The starting design is a 115-residue nanobody (VHH) modelled against acyl carrier protein phosphodiesterase from Colwelliaceae. Its three binding loops, CDR1, CDR2 and CDR3, lie across a mostly helical face of the target and reach the loops beside it.

Target sequence: MGDFTKGVNLASLPKPIMRGIENHRFVDKFTDNHPEVRALKPLLSDKRRRFYAIISDVVFDHFLVNHWQQFSAQSFTQFSQYSYRQLELSVDLMPEKMRYMVERMIAQDWLSSYADIANTGRAIDSISKRIRFDNHLAGAIVEVEQHYRQYEQVFLTFFPQLVIQVKKQNIEL

Starting design: QLQLVESGGGLVQAGGSMRLSCAASENLLRYMVGWHRQAPGKQRELVAKIAEEDTYYADSVKGRFTISRDNTKNTVYLQMNSLKVEDTAVYYCAAENMLFELDYWGQGTQVTVSS

Computed backbone of the complex, before any changes:
Amino acid sequence: MGDFTKGVNLASLPKPIMRGIENHRFVDKFTDNHPEVRALKPLLSDKRRRFYAIISDVVFDHFLVNHWQQFSAQSFTQFSQYSYRQLELSVDLMPEKMRYMVERMIAQDWLSSYADIANTGRAIDSISKRIRFDNHLAGAIVEVEQHYRQYEQVFLTFFPQLVIQVKKQNIEL
Amino acid sequence: QLQLVESGGGLVQAGGSMRLSCAASENLLRYMVGWHRQAPGKQRELVAKIAEEDTYYADSVKGRFTISRDNTKNTVYLQMNSLKVEDTAVYYCAAENMLFELDYWGQGTQVTVSS
């Protein structure tokens, strides 16, 4: 069961592009401990601040899509189509719940949809619905939009550093 | 990948209190965590769930049980007060990643409430 995610690329998961890297634990730890990423936390209201890890993960996918050409010679469309094809080859190995989600992600091109901040906001709201009890996560994108340039600048500083550290861990090769 | 270890179960008299702990092998910032229980011959049922500080309780335990988390210790707690014989069950910690639809389960800890 725990080995299901081995060998799965960025597009194996429905929402965050960066979550497809083989070493999800390392990526999460580096992101959570990054000084400039941590400095975004106080920009959120008290009721949403405790969700900052989820919010930043989803929001950084938006900036990755919009700035993709700075980090890859491959076009984003080429990347997303390749990633969807790899998921399709593995669909029969997935639990039924995950397979349904992956099929919808491919049909609706969720990876490309993150380019639009409104769709990023809908992704956050979808996570809030899956919690299935009263919570304060929905609507968080409004607070991110109030500080959009700050989030963008942090991503542009943080992401090249992440790429270097992931390569040092030899988890992509 | 994510490992969950429950502790704190055991035998307690009705009316007593007990605190269960669920220690995680990594931080829980991206997880909602729940306590489930399964009495002999019954289906497993959700008892309480927490997403950061937002909580849910089954009607059968409202007012008696409190779920909480300590992110610095990667641990979720279930404080159980005013225990009843009907609370006797194996209690399981489960973590669901909020970004992905993957669940992780602990091995369970026995709680026995004697009259």
């Amino acid at each position: 069961m725990g080995d299901f995610t081995k060998g799965v690329n960025l597009a194996s998961l429905p929402k965050p592009i960066m979550r497809g890297i083989e070493n999800h634990r390392f990526v999460d730890k580096f992101t959570d401990n990054h000084p400039e990423v941590r400095a975004l936390k106080p920009l959120l209201s008290d009721k949403r601040r405790r969700f900052y890890a989820i919010i930043s993960d989803v929001v950084f996918d938006h900036f990755l899509v919009n700035h993709w050409q700075q980090f890859s010679a491959q076009s984003f469309t080429q990347f997303s189509q390749y990633s969807y094809r790899q998921l399709e080859l593995s669909v029969d190995l997935m639990p039924e719940k995950m397979r349904y989600m992956v099929e919808r992600m491919i049909a609706q091109d969720w990876l490309s949809s993150y380019a639009d901040i409104a769709n990023t906001g809908r992704a956050i709201d979808s996570i809030s619905k899956r919690i299935r009890f009263d919570n304060h996560l929905a609507g968080a994108i409004v607070e991110v939009e109030q500080h959009y340039r700050q989030y963008e600048q942090v991503f542009l500083t943080f992401f090249p550093q992440l790429v270097i550290q992931v390569k040092k861990q030899n988890i992509e090769l | 990948q994510l490992q969950l270890v429950e502790s704190g179960g055991g035998l307690v008299q009705a009316g007593g209190s007990m605190r269960l702990s669920c220690a995680a092998s990594e931080n829980l910032l991206r997880y909602m965590v729940g306590w489930h229980r399964q009495a002999p011959g019954k289906q497993r049922e959700l008892v309480a769930k927490i997403a950061e500080e937002d909580t849910y309780y089954a009607d059968s335990v409202k007012g008696r049980f409190t779920i909480s988390r300590d992110n610095t210790k990667n641990t979720v707690y279930l404080q159980m007060n005013s225990l009843k014989v009907e609370d006797t069950a194996v209690y399981y910690c489960a973590a669901e990643n909020m970004l992905f639809e993957l669940d992780y389960w602990g091995q369970g800890t026995q709680v026995t409430v004697s009259s």

Numbering is sequential along each chain and follows no antibody scheme. In CDR1, Arg30 forms salt bridges with the target's Asp28, Asp32 and Asp57, while Glu26 pairs with the target's Arg25. CDR2 sits against the target's Arg50 and Phe51 and the stretch from Ile131 to His136. CDR3 brings Met98, Leu99 and Leu102 to a largely hydrophobic surface that includes the target's Ile54, Ile131 and its own Met98.

All structures here, and all judgments of whether an edit strengthens, weakens or preserves binding, are computed rather than measured. Each step edits the current lead, the best design so far, and is compared with it.

## Step 1: Leu102Pro

What Leu102Pro produces is weaker predicted binding. Leu102, in CDR3, rests against the target's Met98, and with proline there the binder cannot be placed reliably on the target. Proline has less reach and restricts the backbone, so it may both lose that contact and distort the loop. The starting design remains the current lead.

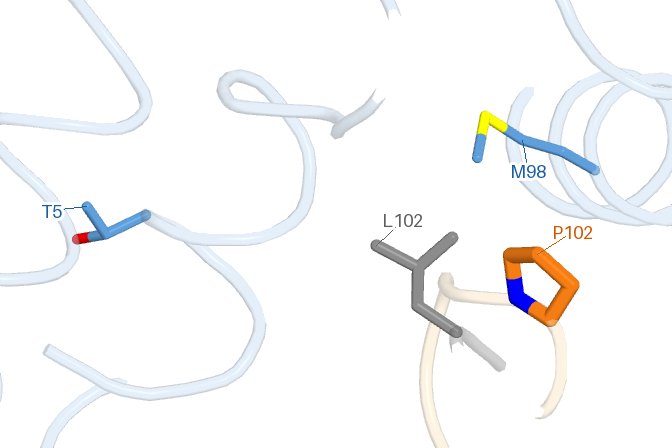
Leu102Pro beside the target's Thr5 and Met98, with the old side chain in gray, the new one in orange and target residues in blue. Each close-up shows one of several predicted models, with close polar atoms joined by dashes; only those that persist from model to model count as bonds in the text.

## Step 2: Ala51Tyr

Ala51Tyr yields a binder expected to grip the target less firmly than the current lead. The methyl group of Ala51, in CDR2, nestles among the target's Phe51, Ile131 and Phe133. The variant gives no dependable bound structure, but a tyrosine ring is plausibly too large for this space. Alanine stays.

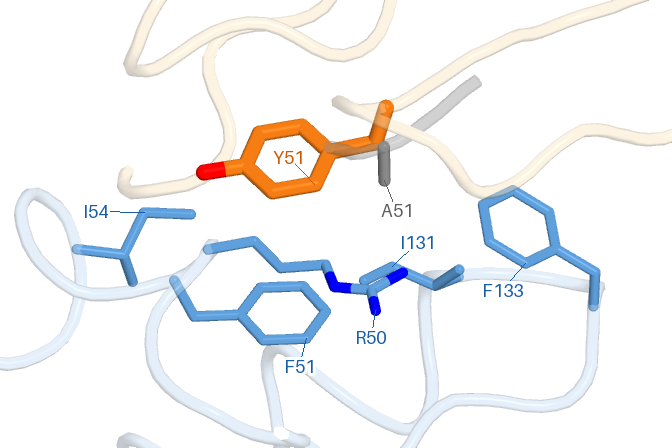
Ala51Tyr with the target's Arg50, Phe51, Ile54, Ile131 and Phe133.

## Step 3: Arg30Glu

With Arg30Glu in place, the binder is predicted to underperform the current lead. Arg30 offers a positive charge to the target's Asp28, Asp32 and Asp57 and also lies against its Ala53 and Ile54. How the variant would sit is uncertain, though reversing the charge probably turns attraction to this acidic patch into repulsion. Arginine is retained.

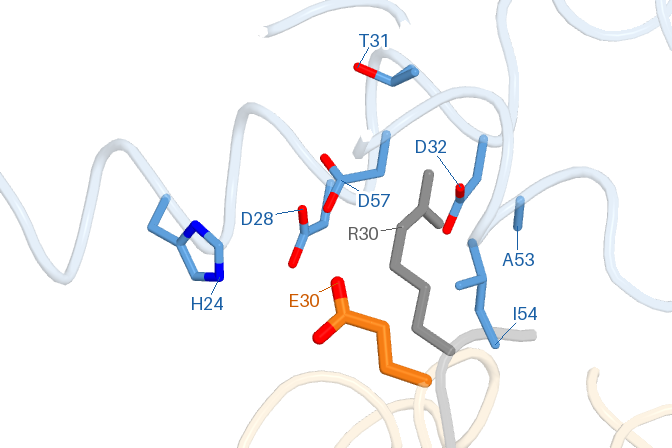
Arg30Glu near the target's Asp28, Asp32, Ala53, Ile54 and Asp57.

## Step 4: Met98Leu

Met98Leu produces tighter binding in the model. The binder's Met98, in CDR3, touches the target's Ile54 and Ile131 and makes a backbone hydrogen bond to its Arg130. Leucine preserves all of this and also reaches the target's Ile127, suggesting that its branched tip fits the isoleucine cluster better.

Elsewhere, Met32 gains contact with the target's Phe133 as Ala51 loses it, Phe100 meets the target's His24, and Leu99 leaves the target's Ile54. The edit is carried forward.

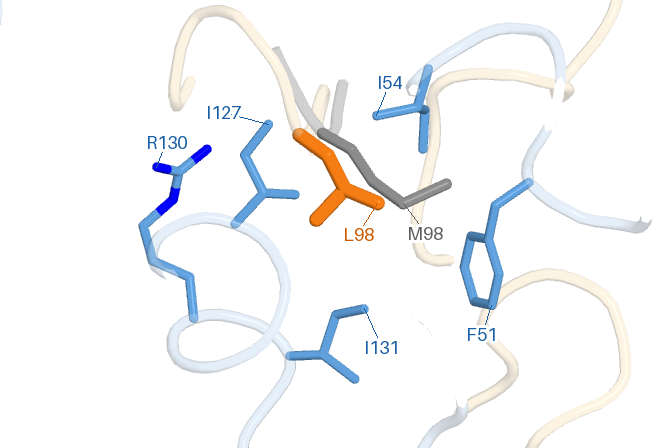
Met98Leu among the target's Phe51, Ile54, Ile127, Arg130 and Ile131.

## Step 5: Glu101Tyr

Glu101Tyr yields a binder predicted to hold the target more firmly than the current lead. In that lead, Glu101 of CDR3 lies against the target's Met101 and Arg130, forming a salt bridge with the latter. Tyrosine gives up the bridge, still touches both residues and adds the target's Lys97. The gain could come from the ring or from removing a charge that is costly to shield from water. The edit joins the current lead.

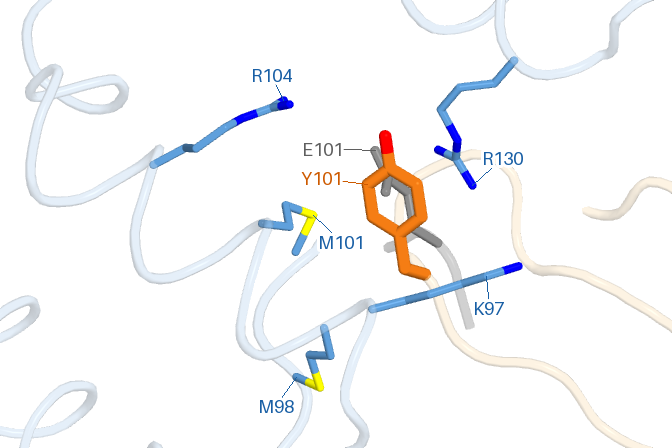
Glu101Tyr with the target's Lys97, Met98, Met101, Arg104 and Arg130.

## Step 6: Met32Phe

With Met32Phe in place, the binder falls far below the current lead in predicted binding. Met32, in CDR1, leans on the target's Ile131 and Phe133, whereas the variant finds no convincing placement. Both side chains are hydrophobic, so shape is the likely problem: methionine can bend into spaces that a rigid ring cannot. Methionine stays.

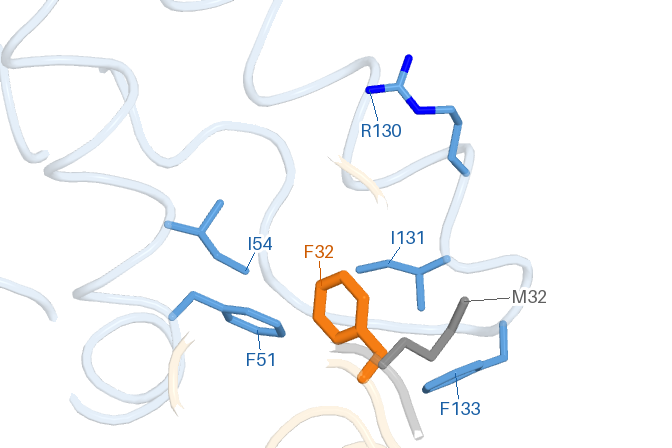
Met32Phe near the target's Phe51, Ile54, Arg130, Ile131 and Phe133.

## Step 7: Tyr101Leu

What Tyr101Leu produces is essentially unaltered predicted binding. Like tyrosine, leucine contacts the target's Lys97, Met101 and Arg130, so an aromatic ring seems unnecessary. Nearby, Glu96 gains a salt bridge to the target's Lys97 and Leu102 meets its Pro95, while Leu98 loses touch with the target's Ile127. The current lead keeps tyrosine.

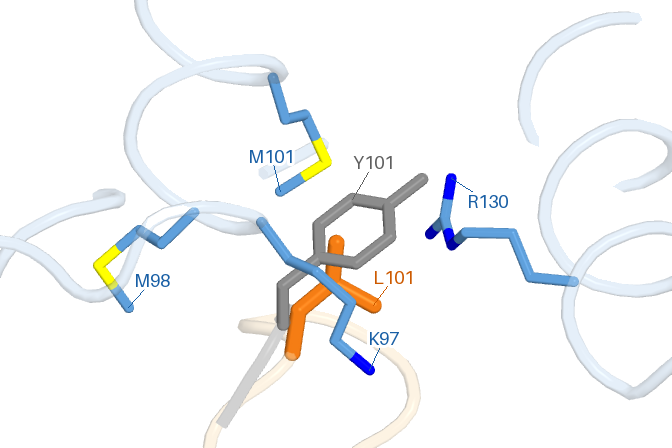
Tyr101Leu beside the target's Lys97, Met98, Met101 and Arg130.

## Step 8: Glu52Gly

Glu52Gly yields a binder computed to grip the target far more firmly than the current lead. Glu52, in CDR2, presses against the target's Arg50 and Phe51 without forming a salt bridge. Glycine only grazes them, and Phe100 also loses contact with the target's His24.

These contacts do not explain the gain. Glycine may relieve crowding or permit a backbone turn that seats the loop better. The edit is carried forward.

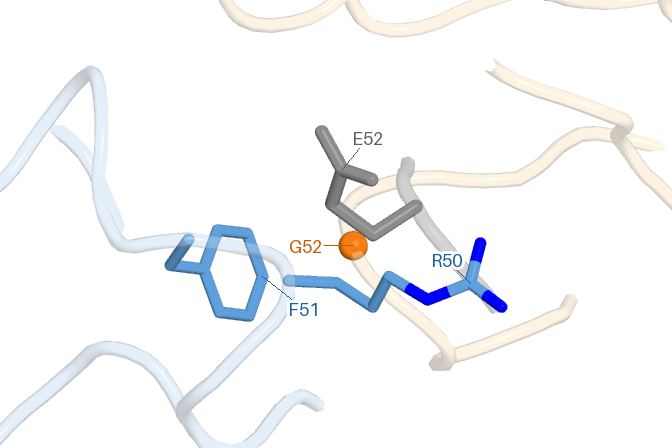
Glu52Gly next to the target's Arg50 and Phe51.

## Step 9: Leu98Ile

With Leu98Ile in place, the binder is expected to trail the current lead. Isoleucine still touches the target's Ile54, Ile127 and Ile131, but the backbone hydrogen bond to its Arg130 disappears. Met32 also loses the target's Phe133, although Leu99 gains its Ile127. Isoleucine branches closer to the backbone than leucine or methionine, which may push CDR3 out of position. Leucine is retained.

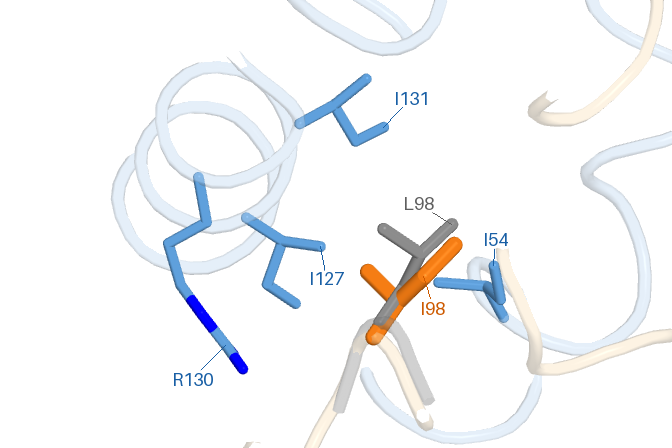
Leu98Ile among the target's Ile54, Ile127, Arg130 and Ile131.

## Step 10: Glu26Asp

Glu26Asp leaves modelled binding about the same. At this CDR1 position, either acid forms a salt bridge with the target's Arg25. Aspartate is one methylene shorter, a difference that the long, flexible arginine can probably absorb. The current lead keeps glutamate.

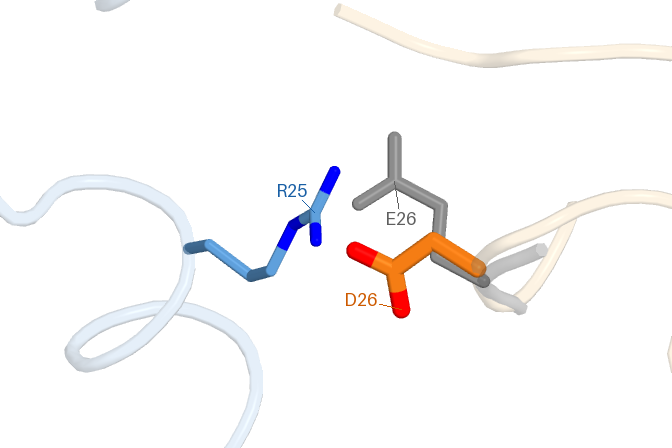
Glu26Asp beside the target's Arg25.

## Step 11: Glu53His

Glu53His yields a binder predicted to grip about as firmly as the current lead. Glu53, in CDR2, lies along the target's Arg50 and forms a salt bridge with it. Histidine keeps the packing and substitutes a hydrogen bond, suggesting that a polar partner suffices without a negative charge. The edit is not carried forward.

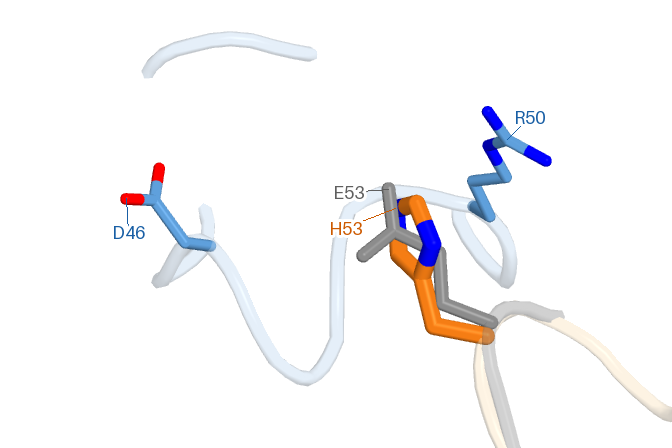
Glu53His with the target's Asp46 and Arg50.

## Step 12: Lys49Val

With Lys49Val in place, the binder underperforms the current lead in the prediction. Lysine and valine both touch the target's Phe133 from this CDR2 position, but in the variant Met32 no longer does. The short, branched valine may disturb how its neighbours gather around that ring. Lysine stays.

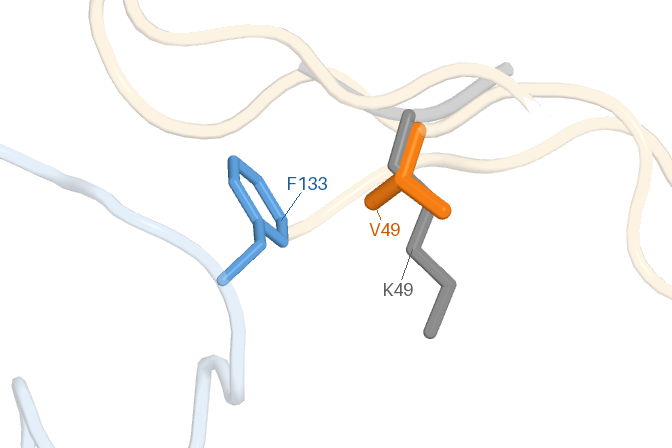
Lys49Val next to the target's Phe133.

## Step 13: Tyr101Gly

What Tyr101Gly produces is little change in computed binding. Tyrosine here contacts the target's Lys97, Met98, Met101 and Arg130, while glycine merely brushes that lysine. Since leucine and glycine each match tyrosine, the gain in step 5 probably owes more to removing glutamate than to adding a ring. The current lead is unchanged.

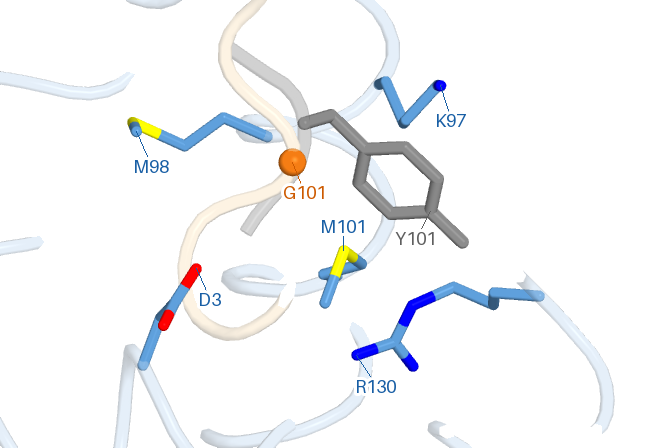
Tyr101Gly with the target's Asp3, Lys97, Met98, Met101 and Arg130.

## Step 14: Asp54Leu

Asp54Leu yields a binder expected to hold the target far less firmly than the current lead. Asp54, in CDR2, sits against the target's Asn135 and His136, hydrogen bonding to both the backbone and side chain of that histidine. Leucine cannot make these bonds and settles against the target's Arg50, Phe51 and Asn135.

Among other shifts, Met32 and Lys49 lose the target's Phe133, and Ala51 loses its Phe51. The hydrogen bonds therefore appear to anchor much of the surrounding interface. Aspartate is retained.

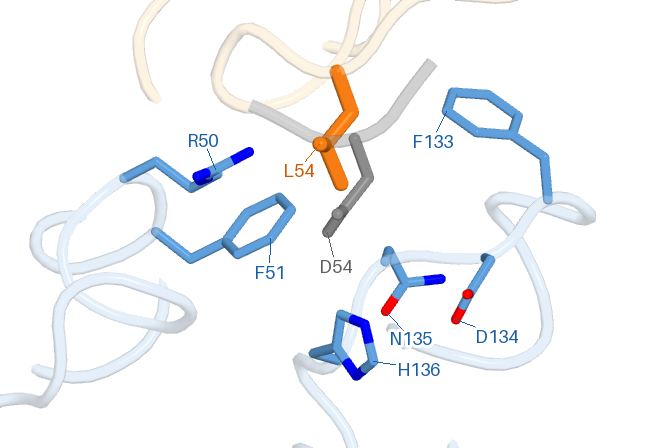
Asp54Leu near the target's Arg50, Phe51, Phe133, Asn135 and His136.

## Step 15: Ala51Tyr

With Ala51Tyr in place, now alongside the edits carried forward, the binder is predicted to fall far short of the current lead. Alanine touches the target's Phe51 and Ile131, whereas tyrosine meets its Phe51 and Ile54. Arg30 loses the target's Ala53 and Ile54, and Asp54 trades contact with the target's Asn135 for its Phe133 and a salt bridge to its Arg50. As in step 2, the ring seems too bulky, even with glycine next door. Alanine stays.

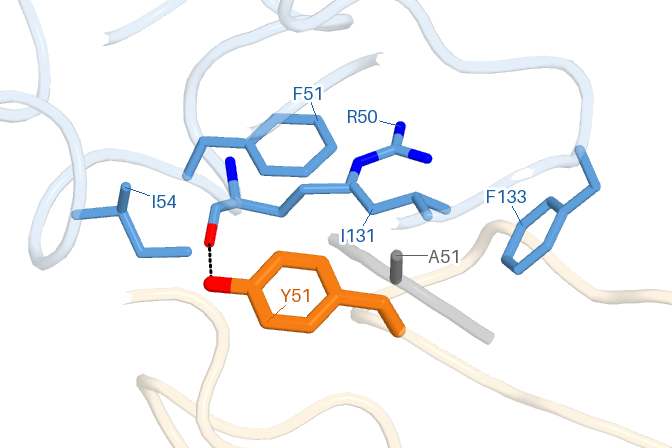
Ala51Tyr among the target's Arg50, Phe51, Ile54, Ile131 and Phe133.

## The resulting design

The best design of the series is Glu52Gly+Met98Leu+Glu101Tyr. It is predicted to bind far better than the starting design, and its interface is modelled with confidence, although framework Arg69 lies near the like-charged Arg50 of the target.

Final design: QLQLVESGGGLVQAGGSMRLSCAASENLLRYMVGWHRQAPGKQRELVAKIAGEDTYYADSVKGRFTISRDNTKNTVYLQMNSLKVEDTAVYYCAAENLLFYLDYWGQGTQVTVSS

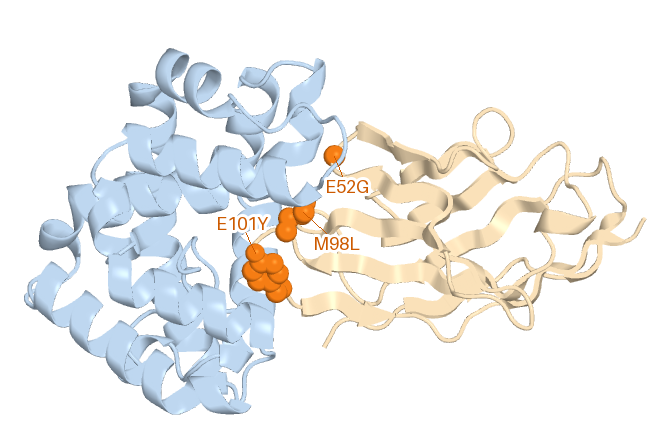
The whole final complex, with the target in pale blue, the binder in pale orange and the positions of Glu52Gly+Met98Leu+Glu101Tyr as orange spheres.

Against this target, the predictions favor polar anchors around closely fitted hydrophobic contacts. The anchors are Arg30, facing the target's acidic patch, and Asp54, hydrogen bonded to the target's His136. Leu98 suits the target's isoleucine cluster while preserving a backbone hydrogen bond, and the long, flexible Met32 and Lys49 suit the surroundings of the target's Phe133. In CDR2, small residues are favored at positions 51 and 52.

Other binder positions allow more freedom: either acid at 26, glutamate or histidine at 53, and tyrosine, leucine or glycine at 101. The predictions argue against glutamate at 30, 52 or 101, aromatic bulk at 32 or 51, branching next to the backbone at 49 or 98, proline at 102, and a hydrophobic replacement for Asp54.